Fitting a Nanobody to a Bacteroides DUF2481 Family Protein

A histidine in a loop, set between a glycine and a tyrosine, marks this largely helical site on a DUF2481 family protein from Bacteroides. All structures and outcomes here come from computation, not experiment.

Target: MARKKTKESEVYRYFMLRLTNKEIAKLTDLSERTIQRMIKDGHYKEMAEPQPIAEKARSLRSKGLTYVAIAAALKCSKTSVYNYLKRSSKQ

Starting nanobody: QVQLQESGGGLVQAGGSLRLSCAVSGITFDEYSMYWYRQAPGKQRELVAIIFDDGAAHYADSAKGRFTISRDNTKNTVYLQMDNLKPEDTAVYYCNAYRRGTRYWGQGTQVTVSS

Modelled complex:
């Protein structure tokens, strides 16, 4: 018998294609809240945001940009910038 | 109880290959997505590959074209075939099983790639 395909694989594919949570919700017949939870709990952003973005954040910080300016330049949240820089703050 | 046991790590020369295995017990394995992570000394843990319960496999940029994740649901085992290894692949590799908010981790296996 063919195994029923899980929605996790489908949501991952749409996420990696850069569809918005609203678009993914419509395509999968799930709520946006459910889509957000699946992306978070499945760690899908770790596949879409490789180590180079953290390196870019460190480079911009060394040039004197504020956390807000870095977040804008990298199209991410200030919290993401904080996390990228906190992990790299040690010698 | 739930157990994830990685094996297949070791020392290999750059350009070489290794196949990691992760044998899983205590869960309905075919319902779980399986992940490989790695952590090098002094670095943060990073996601390497995912294989969903439907068999779809995906890779981080650092692994694409060199690593292959696969699963054998009859043996409750997930594999990571690593080809063309580089010194920067040196790390402890962890498997992990995930389903609906529940995640289990293995103890890890050391991979060391010499230049």
């Amino acid at each position: 018998m063919a195994r029923k395909k899980t929605k996790e694989s489908e949501v991952y594919r749409y996420f990696m294609l850069r569809l918005t949570n609203k678009e993914i919700a419509k395509l999968t017949d799930l709520s946006e809240r459910t889509i957000q939870r699946m992306i978070k709990d499945g760690h899908y952003k770790e596949m879409a945001e490789p180590q180079p973005i953290a390196e870019k954040a460190r480079s911009l910080r060394s040039k004197g940009l504020t956390y807000v300016a870095i977040a804008a330049a990298l199209k991410c949240s200030k919290t993401s910038v904080y996390n990228y820089l906190k992990r790299s703050s040690k010698q | 109880q739930v157990q994830l046991q990685e094996s297949g790590g070791g020392l290999v020369q750059a350009g070489g290959s290794l196949r990691l295995s992760c044998a899983v017990s205590g869960i309905t394995f075919d319902e779980y997505s399986m992940y490989w992570y790695r952590q090098a000394p002094g670095k943060q843990r990073e996601l390497v590959a995912i294989i969903f319960d439907d068999g779809a496999a995906h890779y981080a940029d650092s692994a694409k074209g060199r690593f292959t994740i696969s699963r054998d649901n009859t043996k409750n085992t997930v594999y990571l075939q690593m080809d063309n290894l580089k010194p920067e692949d040196t790390a402890v590799y962890y498997c992990n099983a995930y389903r609906r908010g529940t995640r289990y981790w293995g103890q890890g296996t050391q991979v060391t790639v010499s230049s």

Numbering runs sequentially along each chain, not by an antibody scheme. Every substitution is made in the nanobody, on the working design, meaning the best so far.

1. Problem: CDR2's Ala56 grazes target Ser9, while CDR3's Arg103 hydrogen-bonds to the target's Asp41 backbone and lies against its His43. Assess whether p.Ala56Ile with p.Arg103Ala damages binding. Solution: It does; predicted binding suffers badly, and no reliable pose emerges. Losing arginine's reach may matter, but isoleucine's bulk could share the blame.

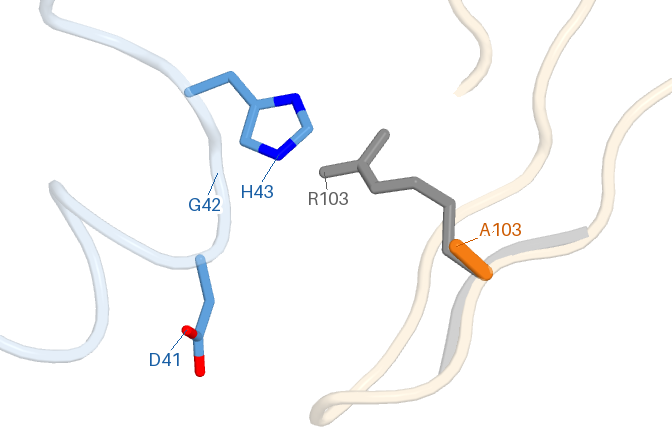
The p.Arg103Ala substitution beside target Asp41, Gly42 and His43, with the old side chain gray, the new one orange and target residues blue. These views use one predicted model apiece and draw its polar contacts as dashes; a bond that most other predictions lack is treated as absent in the text.

2. Problem: CDR1's Tyr35 rests on target Gly42 and hydrogen-bonds to its backbone. After p.Tyr35Met, does the nanobody bind more or less avidly? Solution: Much less avidly, the prediction suggests, with no settled placement. Glycine leaves its backbone exposed, and methionine probably lacks the flat ring and hydroxyl to exploit that.

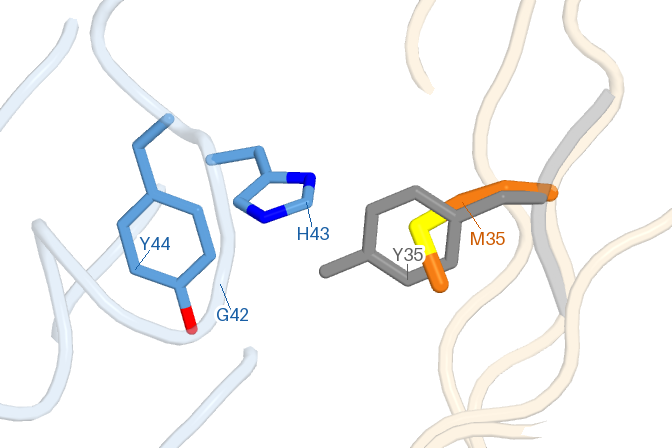
The p.Tyr35Met substitution near target Gly42, His43 and Tyr44.

3. Problem: CDR3's Tyr98 leans on target Asp41. Does p.Tyr98Asp improve binding, or is it a liability? Solution: It's a severe predicted liability, leaving the docking uncertain. The new carboxylate may be repelled by that of Asp41.

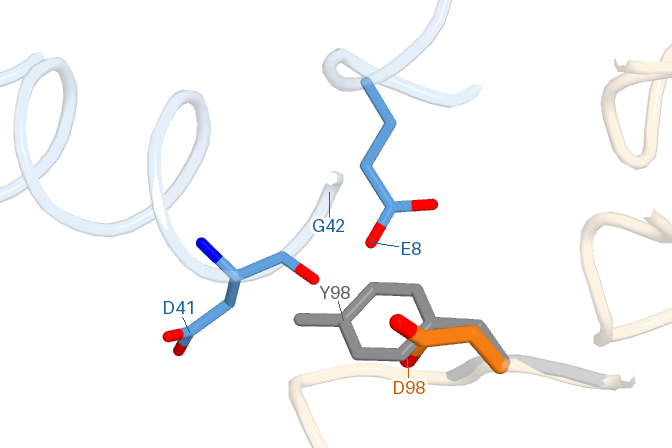
The p.Tyr98Asp substitution near target Glu8, Asp41 and Gly42.

4. Problem: Arg103 engages target Asp41 and His43. Would the p.Arg103Leu variant outcompete the working design? Solution: No, it is predicted to lose, and its pose is unresolved. Leucine offers bulk but no side-chain hydrogen-bond donor, which this spot seems to need.

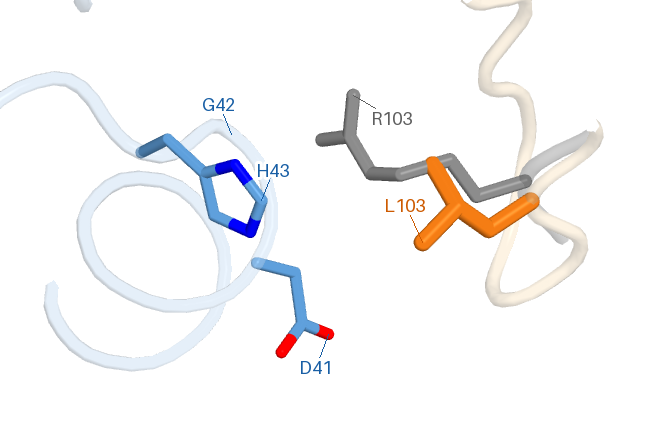
The p.Arg103Leu substitution near target Asp41, Gly42 and His43.

5. Problem: CDR2's Asp53 touches and hydrogen-bonds to target Thr6. Assess whether p.Asp53Glu damages binding. Solution: It does; modelled binding suffers, without a dependable pose. The charge is unchanged, so the extra methylene may carry the carboxylate past its partner.

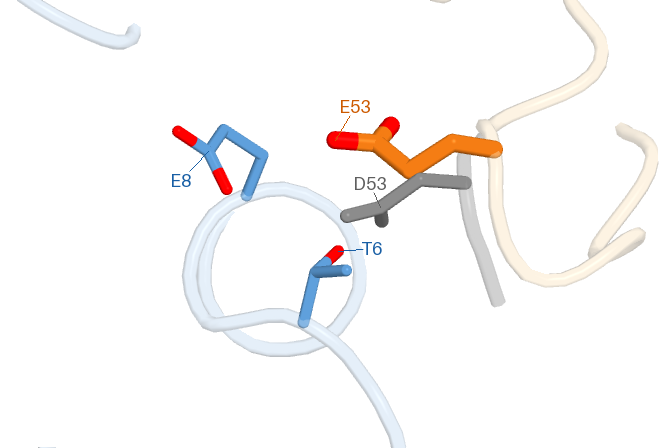
The p.Asp53Glu substitution near target Thr6 and Glu8.

6. Problem: Tyr98 touches target Asp41 without hydrogen-bonding to it. After p.Tyr98His, does the nanobody bind more or less avidly? Solution: More avidly, by prediction, and this candidate becomes the working design. His98 keeps the contact and adds a hydrogen bond to the Asp41 backbone. Its smaller ring apparently puts a donor at a useful distance.

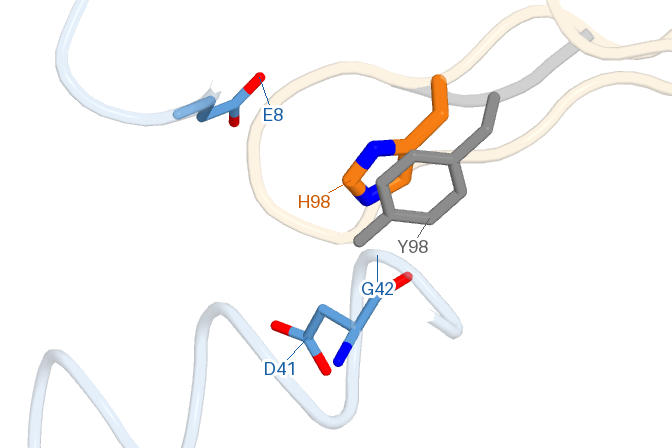
The p.Tyr98His substitution near target Glu8, Asp41 and Gly42.

7. Problem: CDR2's His58 sits against target Tyr12. Does p.His58Val improve binding, or is it a liability? Solution: It improves computed binding and is carried forward. Val58 touches both Tyr12 and Met47 of the target, although the nanobody's Ile50 loses its close contact with Met47. A compact hydrocarbon likely suits this hydrophobic patch better than a polar ring.

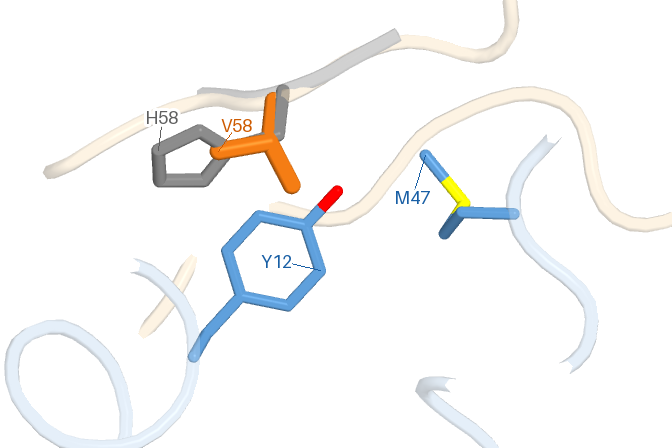
The p.His58Val substitution near target Tyr12 and Met47.

8. Problem: His98 and Arg103 both hydrogen-bond to the target's Asp41 backbone, and Arg103 now also bonds to its His43. Would a variant with p.His98Lys and p.Arg103Tyr outcompete the working design? Solution: No, it is expected to lose heavily, and no convincing complex forms. Both donors change shape at once, which may dismantle the network, though their effects cannot be separated.

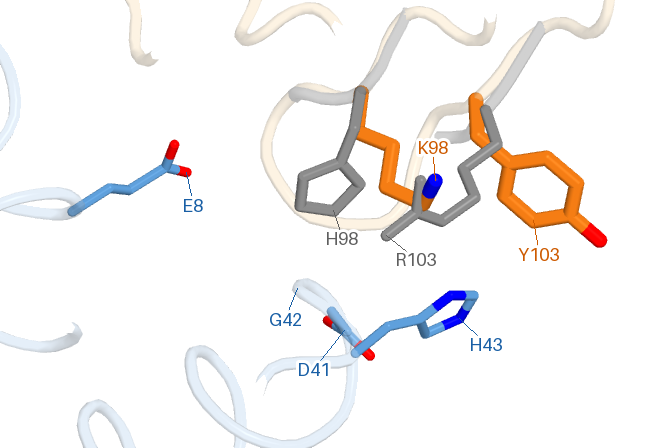
The p.His98Lys and p.Arg103Tyr substitutions near target Glu8, Asp41, Gly42 and His43.

9. Problem: CDR1's Glu31 lies against target Arg3, and Ala56 only brushes target Ser9. Assess whether p.Glu31Trp with p.Ala56Thr damages binding. Solution: It doesn't; predicted binding improves, and both substitutions join the working design. Trp31 keeps the Arg3 contact, while Thr56 now nestles against Ser9. An indole can stack on arginine and threonine may fill a small gap, but neither can be credited alone.

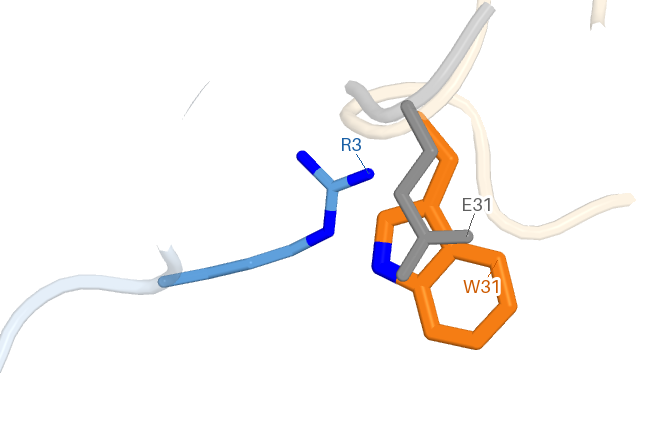
The p.Glu31Trp substitution beside target Arg3.

10. Problem: CDR2's Ile50 now just skims target Gly42 and Met47. After p.Ile50Tyr, does the nanobody bind more or less avidly? Solution: Far less avidly in the model, which finds no trustworthy pose. Light contact need not mean spare room, and tyrosine may crowd the interface.

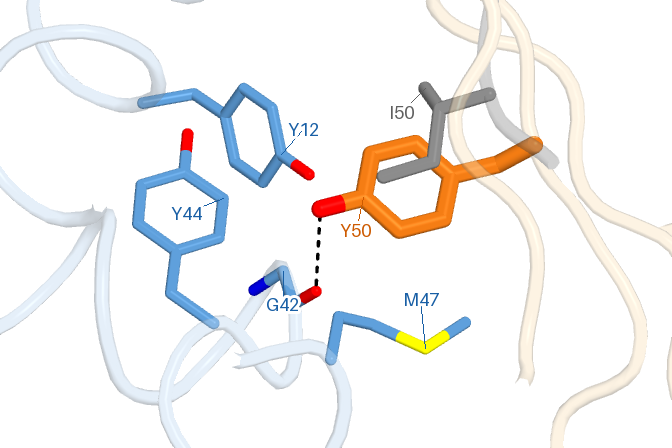
The p.Ile50Tyr substitution near target Tyr12, Gly42, Tyr44 and Met47.

11. Problem: In CDR2, Phe52 nestles among target Glu8, Ser9, Tyr12 and Tyr44, while Tyr59 grazes target Met47. Does p.Phe52Leu with p.Tyr59Trp improve binding, or is it a liability? Solution: It's a major predicted liability, with no clear docking. Leucine may underfill the aromatic niche, though the tryptophan could also interfere.

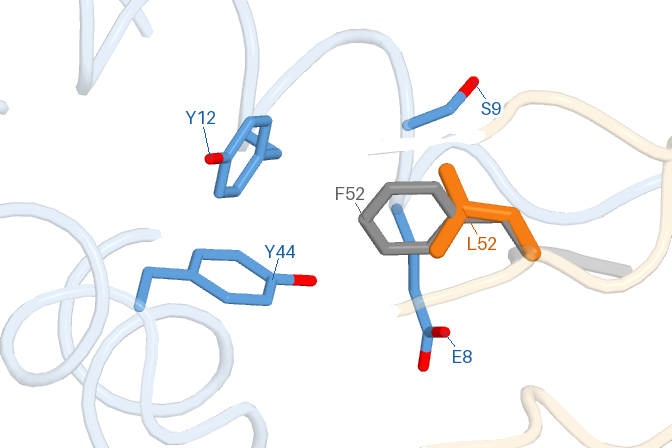
The p.Phe52Leu substitution among target Glu8, Ser9, Tyr12 and Tyr44.

12. Problem: CDR2's Asp54 touches target Lys5 and hydrogen-bonds to target Ser9; CDR3's Arg100 brushes target Glu8 and Asp41. Would a variant with p.Asp54Asn and p.Arg100Met outcompete the working design? Solution: No, it is predicted to lose by a wide margin. Asn54 keeps Ser9 but loses Lys5, and Met100 merely grazes target Thr6. The nanobody shifts: its Tyr35 trades target Gly42 for Glu8 and Tyr44, and its framework Tyr37 loses a hydrogen bond to target His43. Each substitution removes a charge near an opposite one, so either could unsettle the pose.

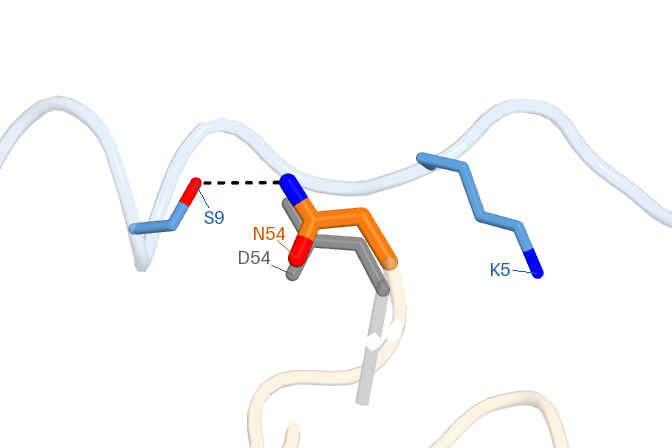
The p.Asp54Asn substitution near target Lys5 and Ser9.

13. Problem: Asp53 now forms a salt bridge with target Arg3 and hydrogen-bonds to both the side chain and backbone of target Thr6. Assess whether p.Asp53Gly damages binding. Solution: It does; computed binding suffers. Gly53 scarcely reaches Thr6, and the pose shifts as the nanobody's Asp54 takes over those hydrogen bonds. Its Trp31 leaves target Arg3, and its Ser33 loses a bond to target Glu8. Asp53 seems to hold its neighbours in register.

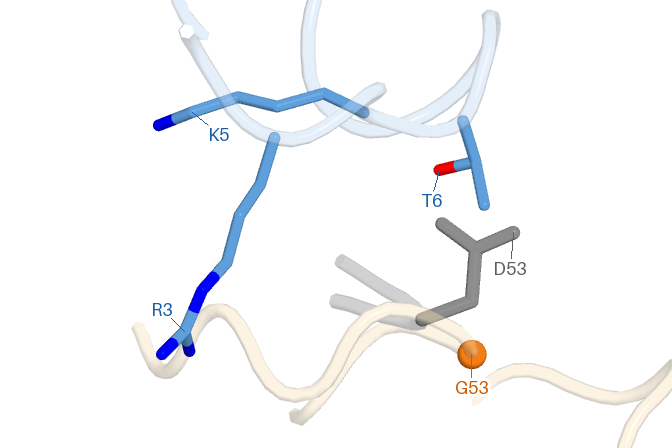
The p.Asp53Gly substitution near target Arg3, Lys5 and Thr6.

14. Problem: Tyr35 still covers target Gly42 and bonds to its backbone. After p.Tyr35Ala, does the nanobody bind more or less avidly? Solution: Much less avidly, by prediction, and its placement is uncertain. Neither alanine nor methionine serves here, suggesting that the ring, the hydroxyl or both matter.

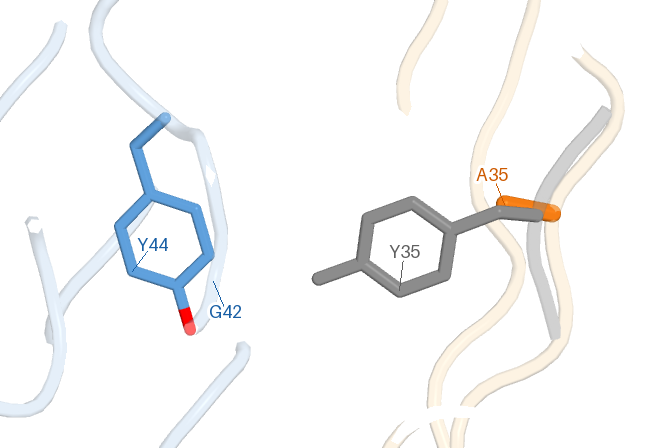
The p.Tyr35Ala substitution near target Gly42 and Tyr44.

15. Problem: Asp53 links target Arg3 and Thr6. Does p.Asp53Gln improve binding, or is it a liability? Solution: It's a predicted liability. Gln53 only brushes target Thr6 and Glu8. The nanobody's Asp54 bonds to the Thr6 backbone and its Thr56 to target Lys5, but the Trp31 and Ser33 contacts vanish again. Taken with glutamate and glycine, this suggests that a short carboxylate fits best.

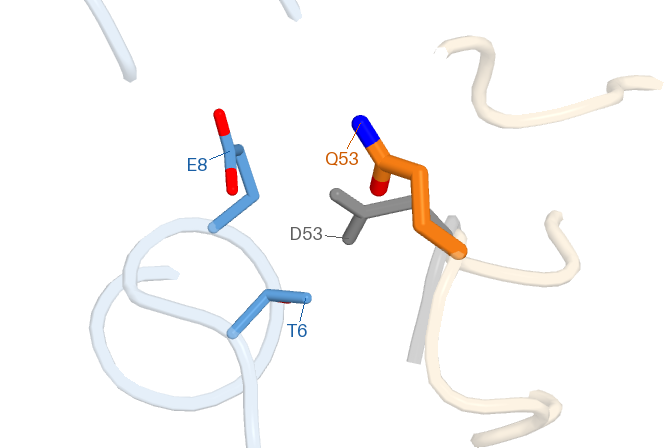
The p.Asp53Gln substitution near target Thr6 and Glu8.

16. Problem: Phe52 occupies the niche by target Tyr12 and Tyr44, and Asp54 meets target Lys5 and Ser9. Would a variant with p.Phe52Leu and p.Asp54Glu outcompete the working design? Solution: No, it is expected to fall far behind, with no credible pose. Both candidates carrying Leu52 fare badly, which casts suspicion on losing the ring, but neither tests it alone.

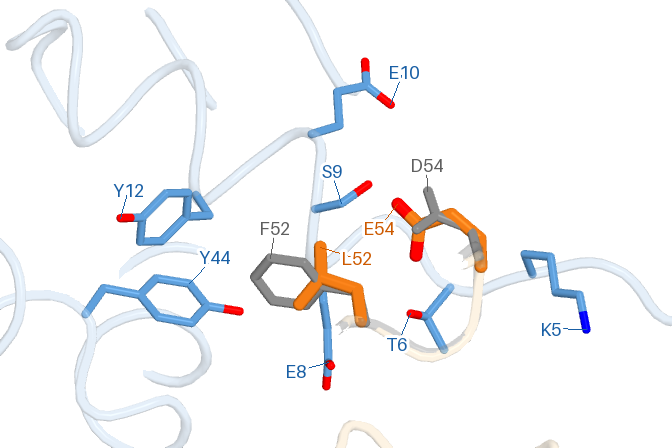
The p.Phe52Leu and p.Asp54Glu substitutions near target Lys5, Thr6, Glu8, Ser9, Glu10, Tyr12 and Tyr44.

The best design is candidate 9, carrying p.Glu31Trp, p.Ala56Thr, p.His58Val and p.Tyr98His. It is predicted to bind far better than the start, although its modelled interface is only moderately certain.

Final nanobody: QVQLQESGGGLVQAGGSLRLSCAVSGITFDWYSMYWYRQAPGKQRELVAIIFDDGTAVYADSAKGRFTISRDNTKNTVYLQMDNLKPEDTAVYYCNAHRRGTRYWGQGTQVTVSS

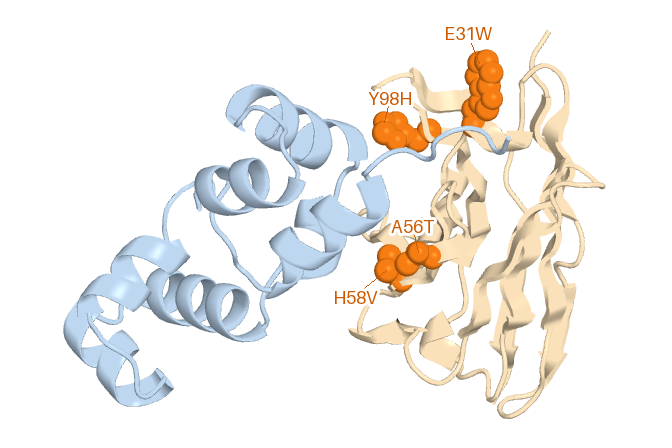
The final complex, with the target pale blue, the nanobody pale orange and the substituted side chains as orange spheres.

Along the target's Asp41, Gly42 and His43, the predictions favor well-placed hydrogen-bond donors: the nanobody's Tyr35, His98 and Arg103, alongside the untested Tyr37. At the target's Arg3 and Thr6 they favor the short, acidic Asp53. By the target's Tyr12 and Met47 they favor a small hydrophobe, Val58. With less certainty, because these positions changed only in pairs, they support an aromatic Phe52, the charged Asp54 and Arg100, and Trp31 together with Thr56. On the nanobody, they argue against an acid at 98, a bulky ring at 50, lengthening or removing the side chain at 53, and aliphatic replacements at 35 or 103.